Client: The target is a ribosomal subunit interface protein from Candidatus Moranbacteria, possibly just one domain. Where does my 92-residue minibinder sit on it?

Target: MQIRYLFNGEKVSQKTRDYLEKKIEKFNKFLEKILRIEVEIEKDKKNFFRVEIMIKIPGSIYRSEEISESIEGSLDMTLEKIQQQIRKEKGKTRIARKRGAQSIKKKIVIDPNARF

Starting binder: SEKERVAAKARELAEKIKREESLEAAEEAVRFIEENVGVLAKTEEGTELIGKIIQAVSQLRDKSEGENEKRIERFLERLRNAKYAVFFLQDQ

Predicted structure:
């Protein structure tokens, strides 16, 4: 499982990486196959930390972000939101997940940034 | 290669925003990223490249106030949507 970090002005310590990895290993118990995880950490001018996590599995993407006074706190809140999204998805049919991915493709094709 | 050219340009644009500290440089970067989502999705580091531009634009926002700050927030929203699109398209 590969986790990529993007950092705005502050390095991600090994302690923080270890903390995140432990939390994410719990997701392997109820996610099918994690294809990619990306974590963006931004420190603002008030010393608050925004953490965004994107998780890709076959047919689905989970994304959330939170802001708090610590990286670990923002990670915890963001992961909790993603866990709630995963629980909701377990109650949905495969068809609904497929429609969401199809809608994203249509947006990108129509968007001028898709290039001619 | 086209991937290498797009990656190099994305890095150049991030530095240009930091150097010029201008809304024009930020908008140029946003348009470039939006125009190249497809190529960036085929680039291993595509979301990381967008993230570095987001970082540069965020620093410009922190130095800005009023209407300029609002315009930069809209640029950030566009960049985050493009990063999401690239993230989705990788592995398609």

Consultant: It lies across the target's beta strands, on a face that mixes acidic, basic and hydrophobic side chains. All the structures and outcomes here are computed, and none is a laboratory measurement. Each variant is compared with the template, meaning the best design so far.

Client: What does Phe87Leu do, in the binder's fourth helix?

Consultant: It comes out far behind in the prediction. Phe87 nestles among the target's Arg36, Glu38, Met54, Ile55, Lys56 and Ile61, whereas the leucine variant cannot be placed reliably. Leucine is also hydrophobic, so the ring's size and flat shape probably matter.

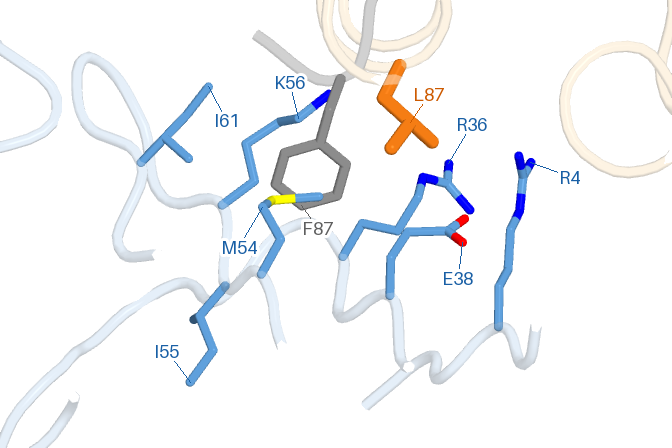
Phe87Leu is shown near target Met54, Lys56 and Ile61, with the old side chain gray, the new one orange and target residues blue. Each close-up shows one of several predicted models, with close polar atoms joined by dashes; the description keeps to bonds found in a majority of the models.

Client: And Tyr84Arg, on the same helix?

Consultant: That variant comes out ahead and becomes the template. Tyrosine rests against target Met54, Arg63 and Ile104. Arginine keeps the first two and adds salt bridges to target Glu52 and Glu65, which plausibly outweigh repulsion from target Arg50 and Arg63. The binder also shifts, and its Lys83 trades target Glu52 for Glu38.

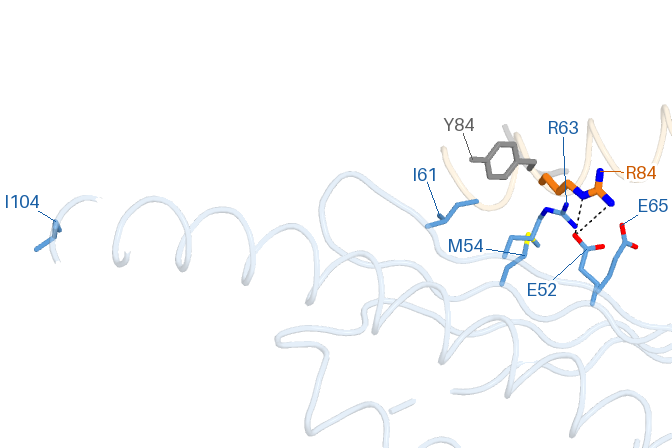
Tyr84Arg is shown with target Glu52, Met54, Arg63 and Glu65.

Client: How about Phe87Glu?

Consultant: The prediction puts it far behind. The ring's broad contact gives way to an uncertain binding arrangement, probably because burying a charge beside target Met54 and Ile61 is costly.

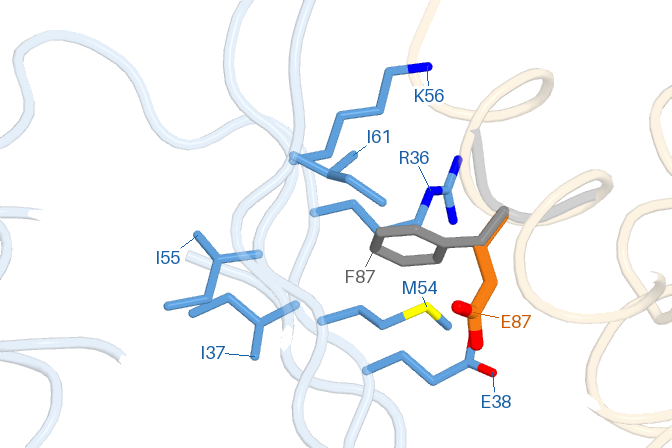
Phe87Glu is overlaid on the template's pose, near target Arg36, Met54 and Ile61.

Client: What about Phe87Tyr?

Consultant: This too lands far behind, with no dependable placement on the target. Tyrosine adds only a hydroxyl, which suggests that phenylalanine's niche lacks the room or a hydrogen-bond partner for it.

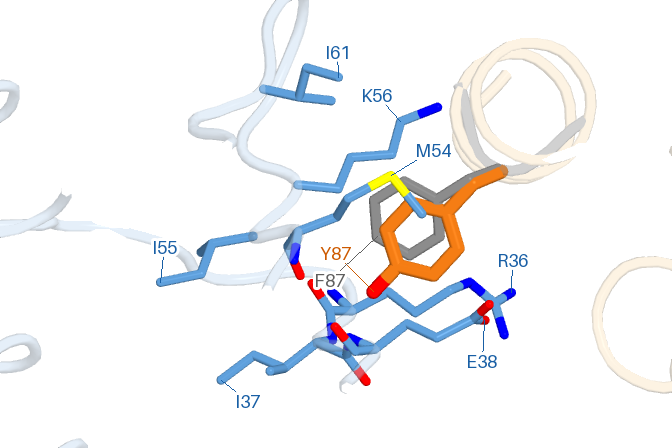
Phe87Tyr is overlaid on the template's pose, near target Glu38, Met54 and Lys56.

Client: How does Lys83Arg fare, also in helix four?

Consultant: It comes out far ahead and is carried forward. Both side chains touch target Leu6 and pair with Glu38, though arginine gives up lysine's salt bridge to Glu40. Elsewhere, hydrogen bonds appear from binder Ser58 to target Asn8 and from binder Phe87's backbone to target Lys56. Arginine's broader charged group may seat the binder better, but its own contacts don't explain so large a gain.

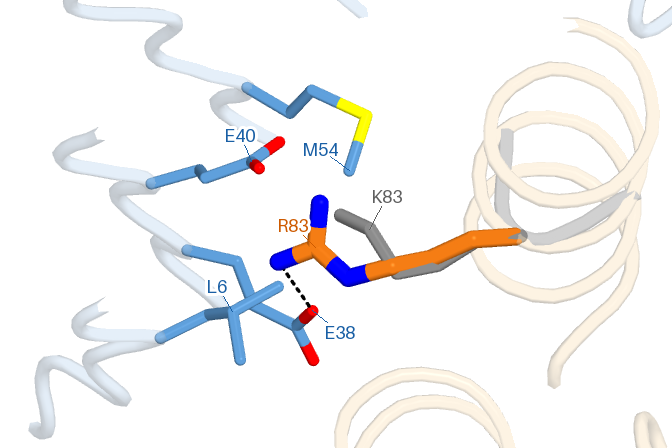
Lys83Arg is shown by target Leu6, Glu38 and Glu40, with the old binder overlaid on the new pose.

Client: What happens with Gln55Glu, in the third helix?

Consultant: It falls behind in the prediction. Glutamine lies against target Leu6 and hydrogen-bonds to the backbone of Phe7, while glutamate only grazes Phe7 and Asn8. A likely reason is that glutamate lacks the amide's hydrogen-bond donor.

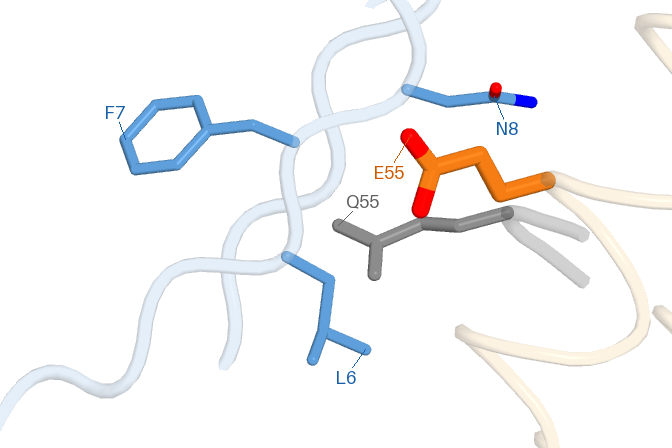
Gln55Glu is shown with target Leu6, Phe7 and Asn8.

Client: And Gln92Val, at the binder's tail?

Consultant: The two come out about level, so the template stays. Glutamine has no lasting partner, and valine's new contact with target Leu35 seems to add little.

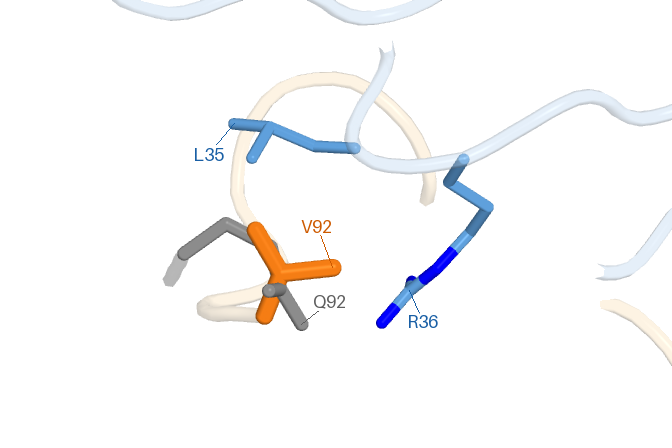
Gln92Val is shown beside target Leu35 and Arg36.

Client: What does Arg83Asn do?

Consultant: It comes out behind. Arginine's salt bridge to target Glu38 becomes a hydrogen bond, and its contact with Leu6 disappears. Binder Thr47 also stops leaning on target Glu38. The shorter, neutral side chain apparently engages less of this surface.

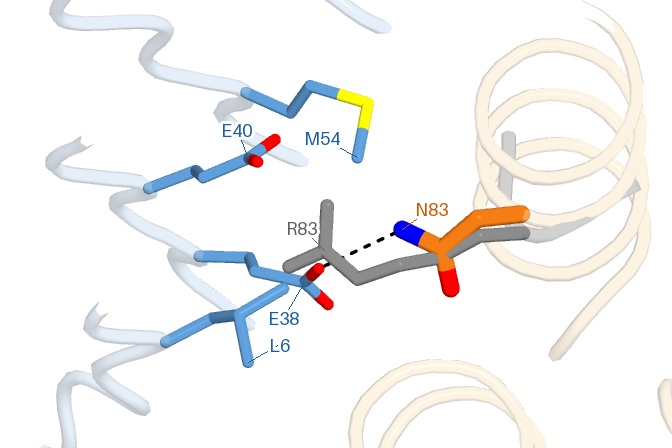
Arg83Asn is shown with target Leu6, Glu38 and Glu40.

Client: How about Thr47Asp, in helix three?

Consultant: That mutation ends up far behind in the prediction. Threonine sits against target Glu38 and hydrogen-bonds to it. Aspartate touches target Arg4 but puts a negative charge beside Glu38, so repulsion is the likely cause. Binder Ile54 and Gln55 also lose touch with target Leu6.

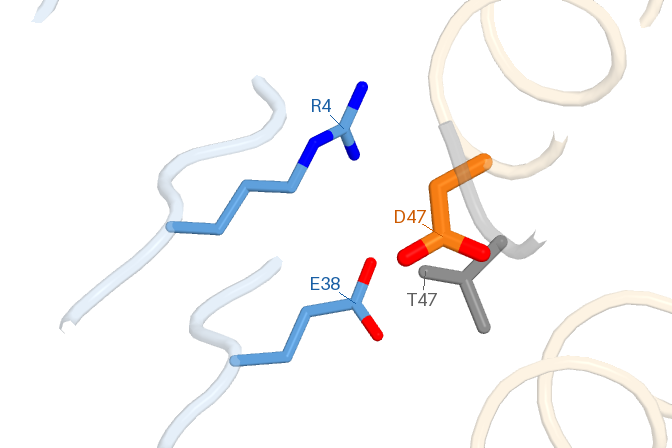
Thr47Asp is shown with target Arg4 and Glu38.

Client: And Phe87Asp?

Consultant: It trails the template by a wide margin, and no convincing complex emerges. Small, charged aspartate presumably cannot replace the ring against target Met54, Ile55 and Ile61.

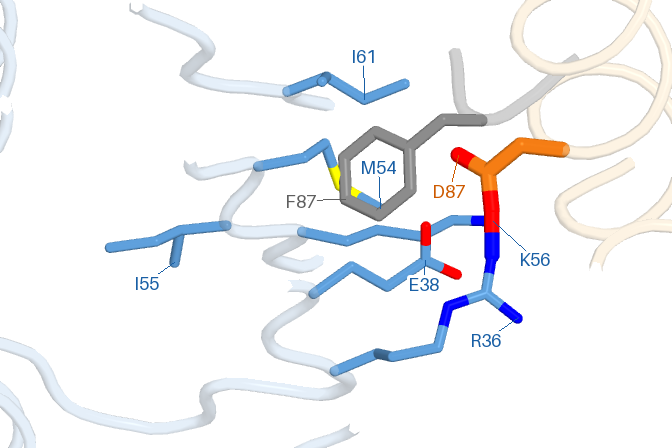
Phe87Asp is shown among target Met54, Ile55 and Ile61.

Client: What about Phe88Glu, next door?

Consultant: It comes out roughly even and is not kept. Either residue touches target Ile61 and makes a backbone hydrogen bond to Lys56, so the ring appears dispensable here.

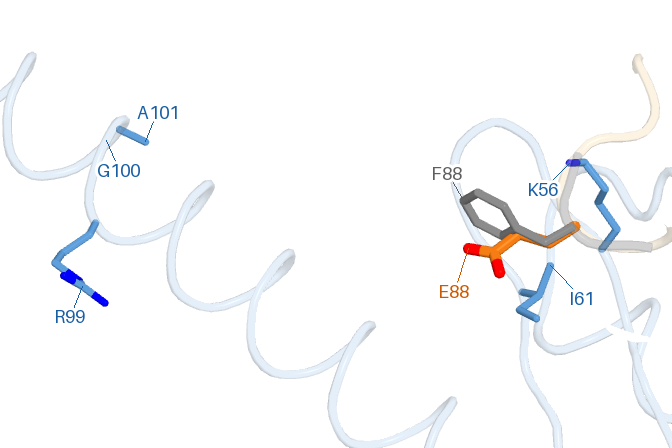
Phe88Glu is shown near target Lys56, Ile61 and Ala101.

Client: How does Phe87Tyr fare now that the template carries Arg83?

Consultant: Again it comes out far behind. Phenylalanine has its usual niche and a backbone hydrogen bond to target Lys56, while the tyrosine variant finds no trustworthy position. The nearby mutation does not seem to make the hydroxyl tolerable.

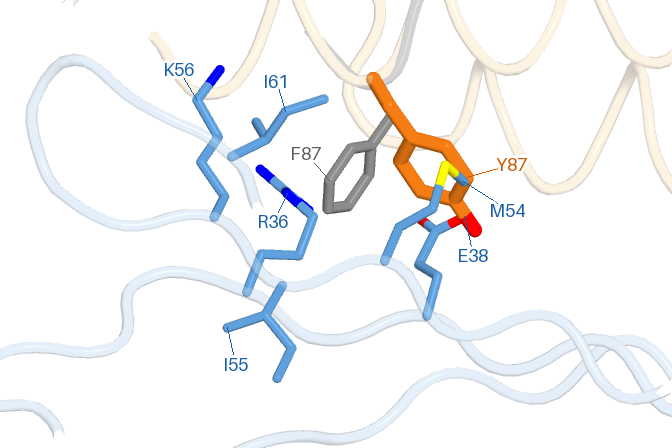
Phe87Tyr is overlaid on the template's pose, near target Arg36, Lys56 and Ile61.

Client: What happens with Ile54Ser, in helix three?

Consultant: It moves ahead in the prediction and becomes the template. Isoleucine rests on target Leu6, whereas serine merely brushes Asn8. However, binder Thr47 gains a hydrogen bond to target Arg4, binder Arg61 gains one to the backbone of target Lys43, and binder Arg83 settles against target Glu40. The smaller side chain may let its neighbours fit more closely, although binder Gln55 also leaves target Leu6.

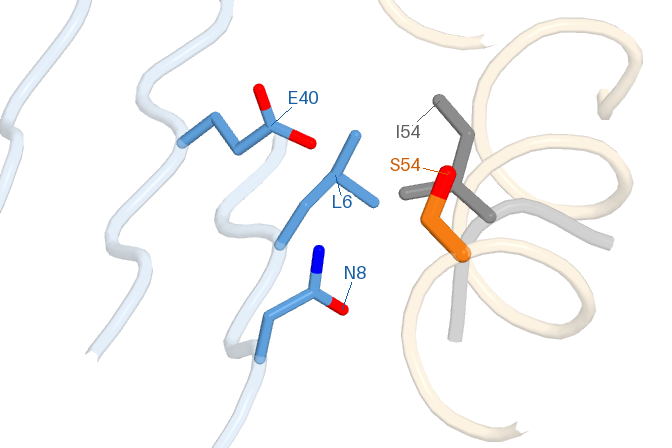
Ile54Ser is shown with target Leu6, Asn8 and Glu40.

Client: And Gln92Asp?

Consultant: The prediction is essentially a tie, and glutamine stays. It only skims target Lys56, while aspartate touches Leu35 and forms salt bridges with Arg36 and Lys56. But binder Asp91 loses its bridge to target Arg36, and binder Phe87 and Phe88 lose backbone hydrogen bonds to target Lys56, so gains and losses may cancel.

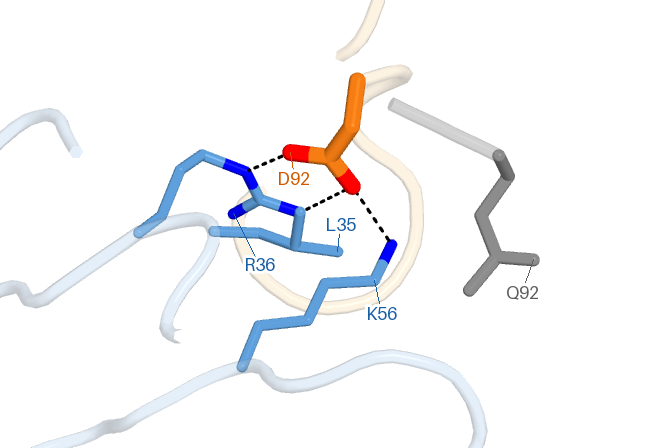
Gln92Asp is shown by target Leu35, Arg36 and Lys56, with the old binder overlaid on the new pose.

Client: What about Glu44Tyr, in the loop before helix three?

Consultant: It comes out about level, leaving the template unchanged. Both residues hydrogen-bond to target Arg4 through their backbone, which probably explains why the side chain matters little.

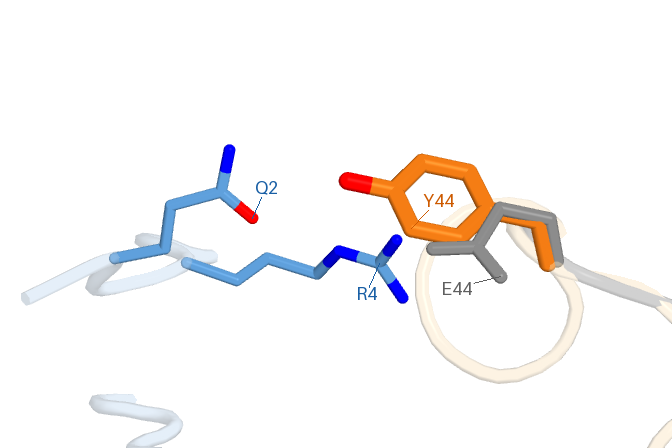
Glu44Tyr is shown by target Gln2 and Arg4, with the old binder overlaid on the new pose.

Client: What does Arg83Lys do on this template?

Consultant: It drops far behind in the prediction. Arginine now forms salt bridges with target Glu38, Glu40 and Glu52. Lysine touches target Leu6 and Glu40 but pairs only with Glu40. The charge is the same, so arginine's wide, flat guanidinium group probably spans this acidic cluster better.

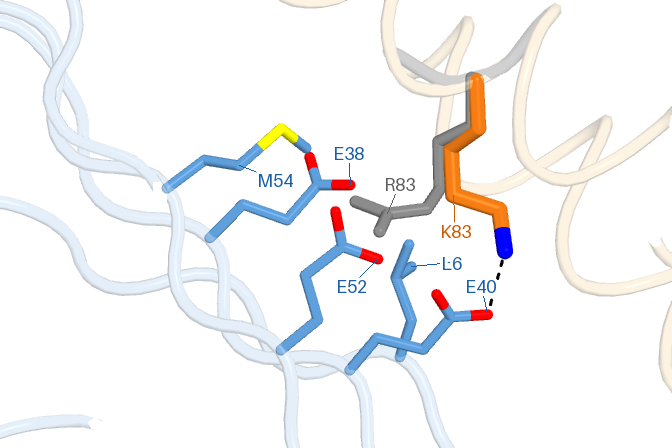
Arg83Lys is shown with target Leu6, Glu38, Glu40 and Glu52.

Client: How about Ser64Trp, in the loop after helix three?

Consultant: That variant comes out behind. Serine's backbone hydrogen-bonds to target Lys45, while tryptophan makes no persistent contact. Its bulk may reshape the loop.

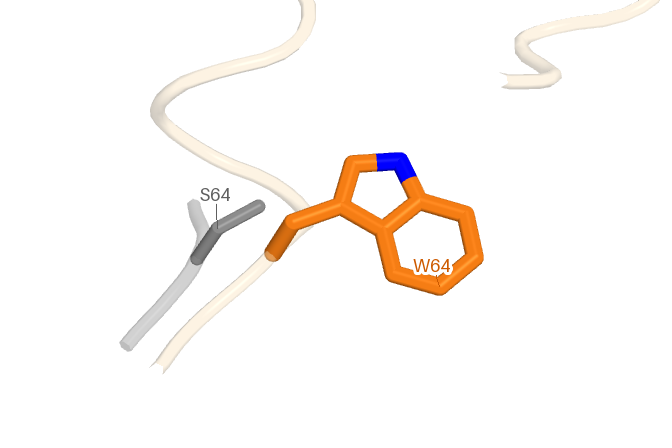
Ser64Trp is shown with no target residue close enough to draw.

Client: Which design is best overall?

Consultant: The one carrying Ile54Ser, Lys83Arg and Tyr84Arg, which comes out far ahead of the start and has a confidently predicted interface.

Final binder: SEKERVAAKARELAEKIKREESLEAAEEAVRFIEENVGVLAKTEEGTELIGKISQAVSQLRDKSEGENEKRIERFLERLRNARRAVFFLQDQ

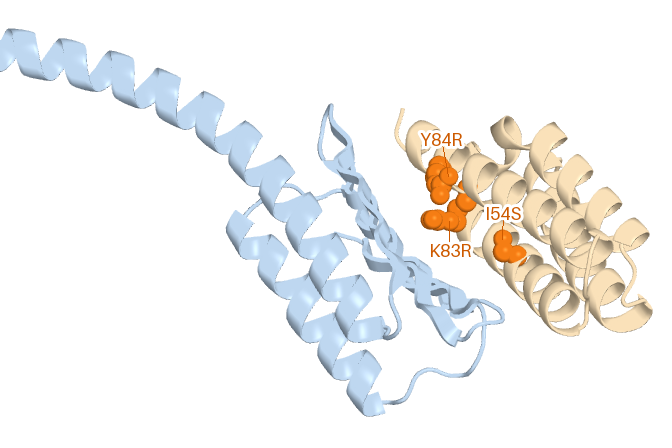
The final complex shows the target in pale blue and the binder in pale orange, with changed side chains as orange spheres.

Client: So what does this target want from a binder?

Consultant: The predictions favor phenylalanine at binder position 87, against the target patch around Met54, Ile55 and Ile61. They also favor arginines at 83 and 84, facing target Glu38, Glu40, Glu52 and Glu65. In helix three, they prefer neutral hydrogen-bonding side chains: threonine at 47, glutamine at 55, and serine over isoleucine at 54. Binder positions 44, 88 and 92 tolerate the mutations tried, and extra contacts at the tail bring no clear gain.

For predicted binding, avoid leucine, tyrosine or an acid at binder position 87, acids at 47 and 55, lysine or asparagine at 83, and tryptophan at 64. At positions 83 and 87, even close chemical relatives are poor substitutes.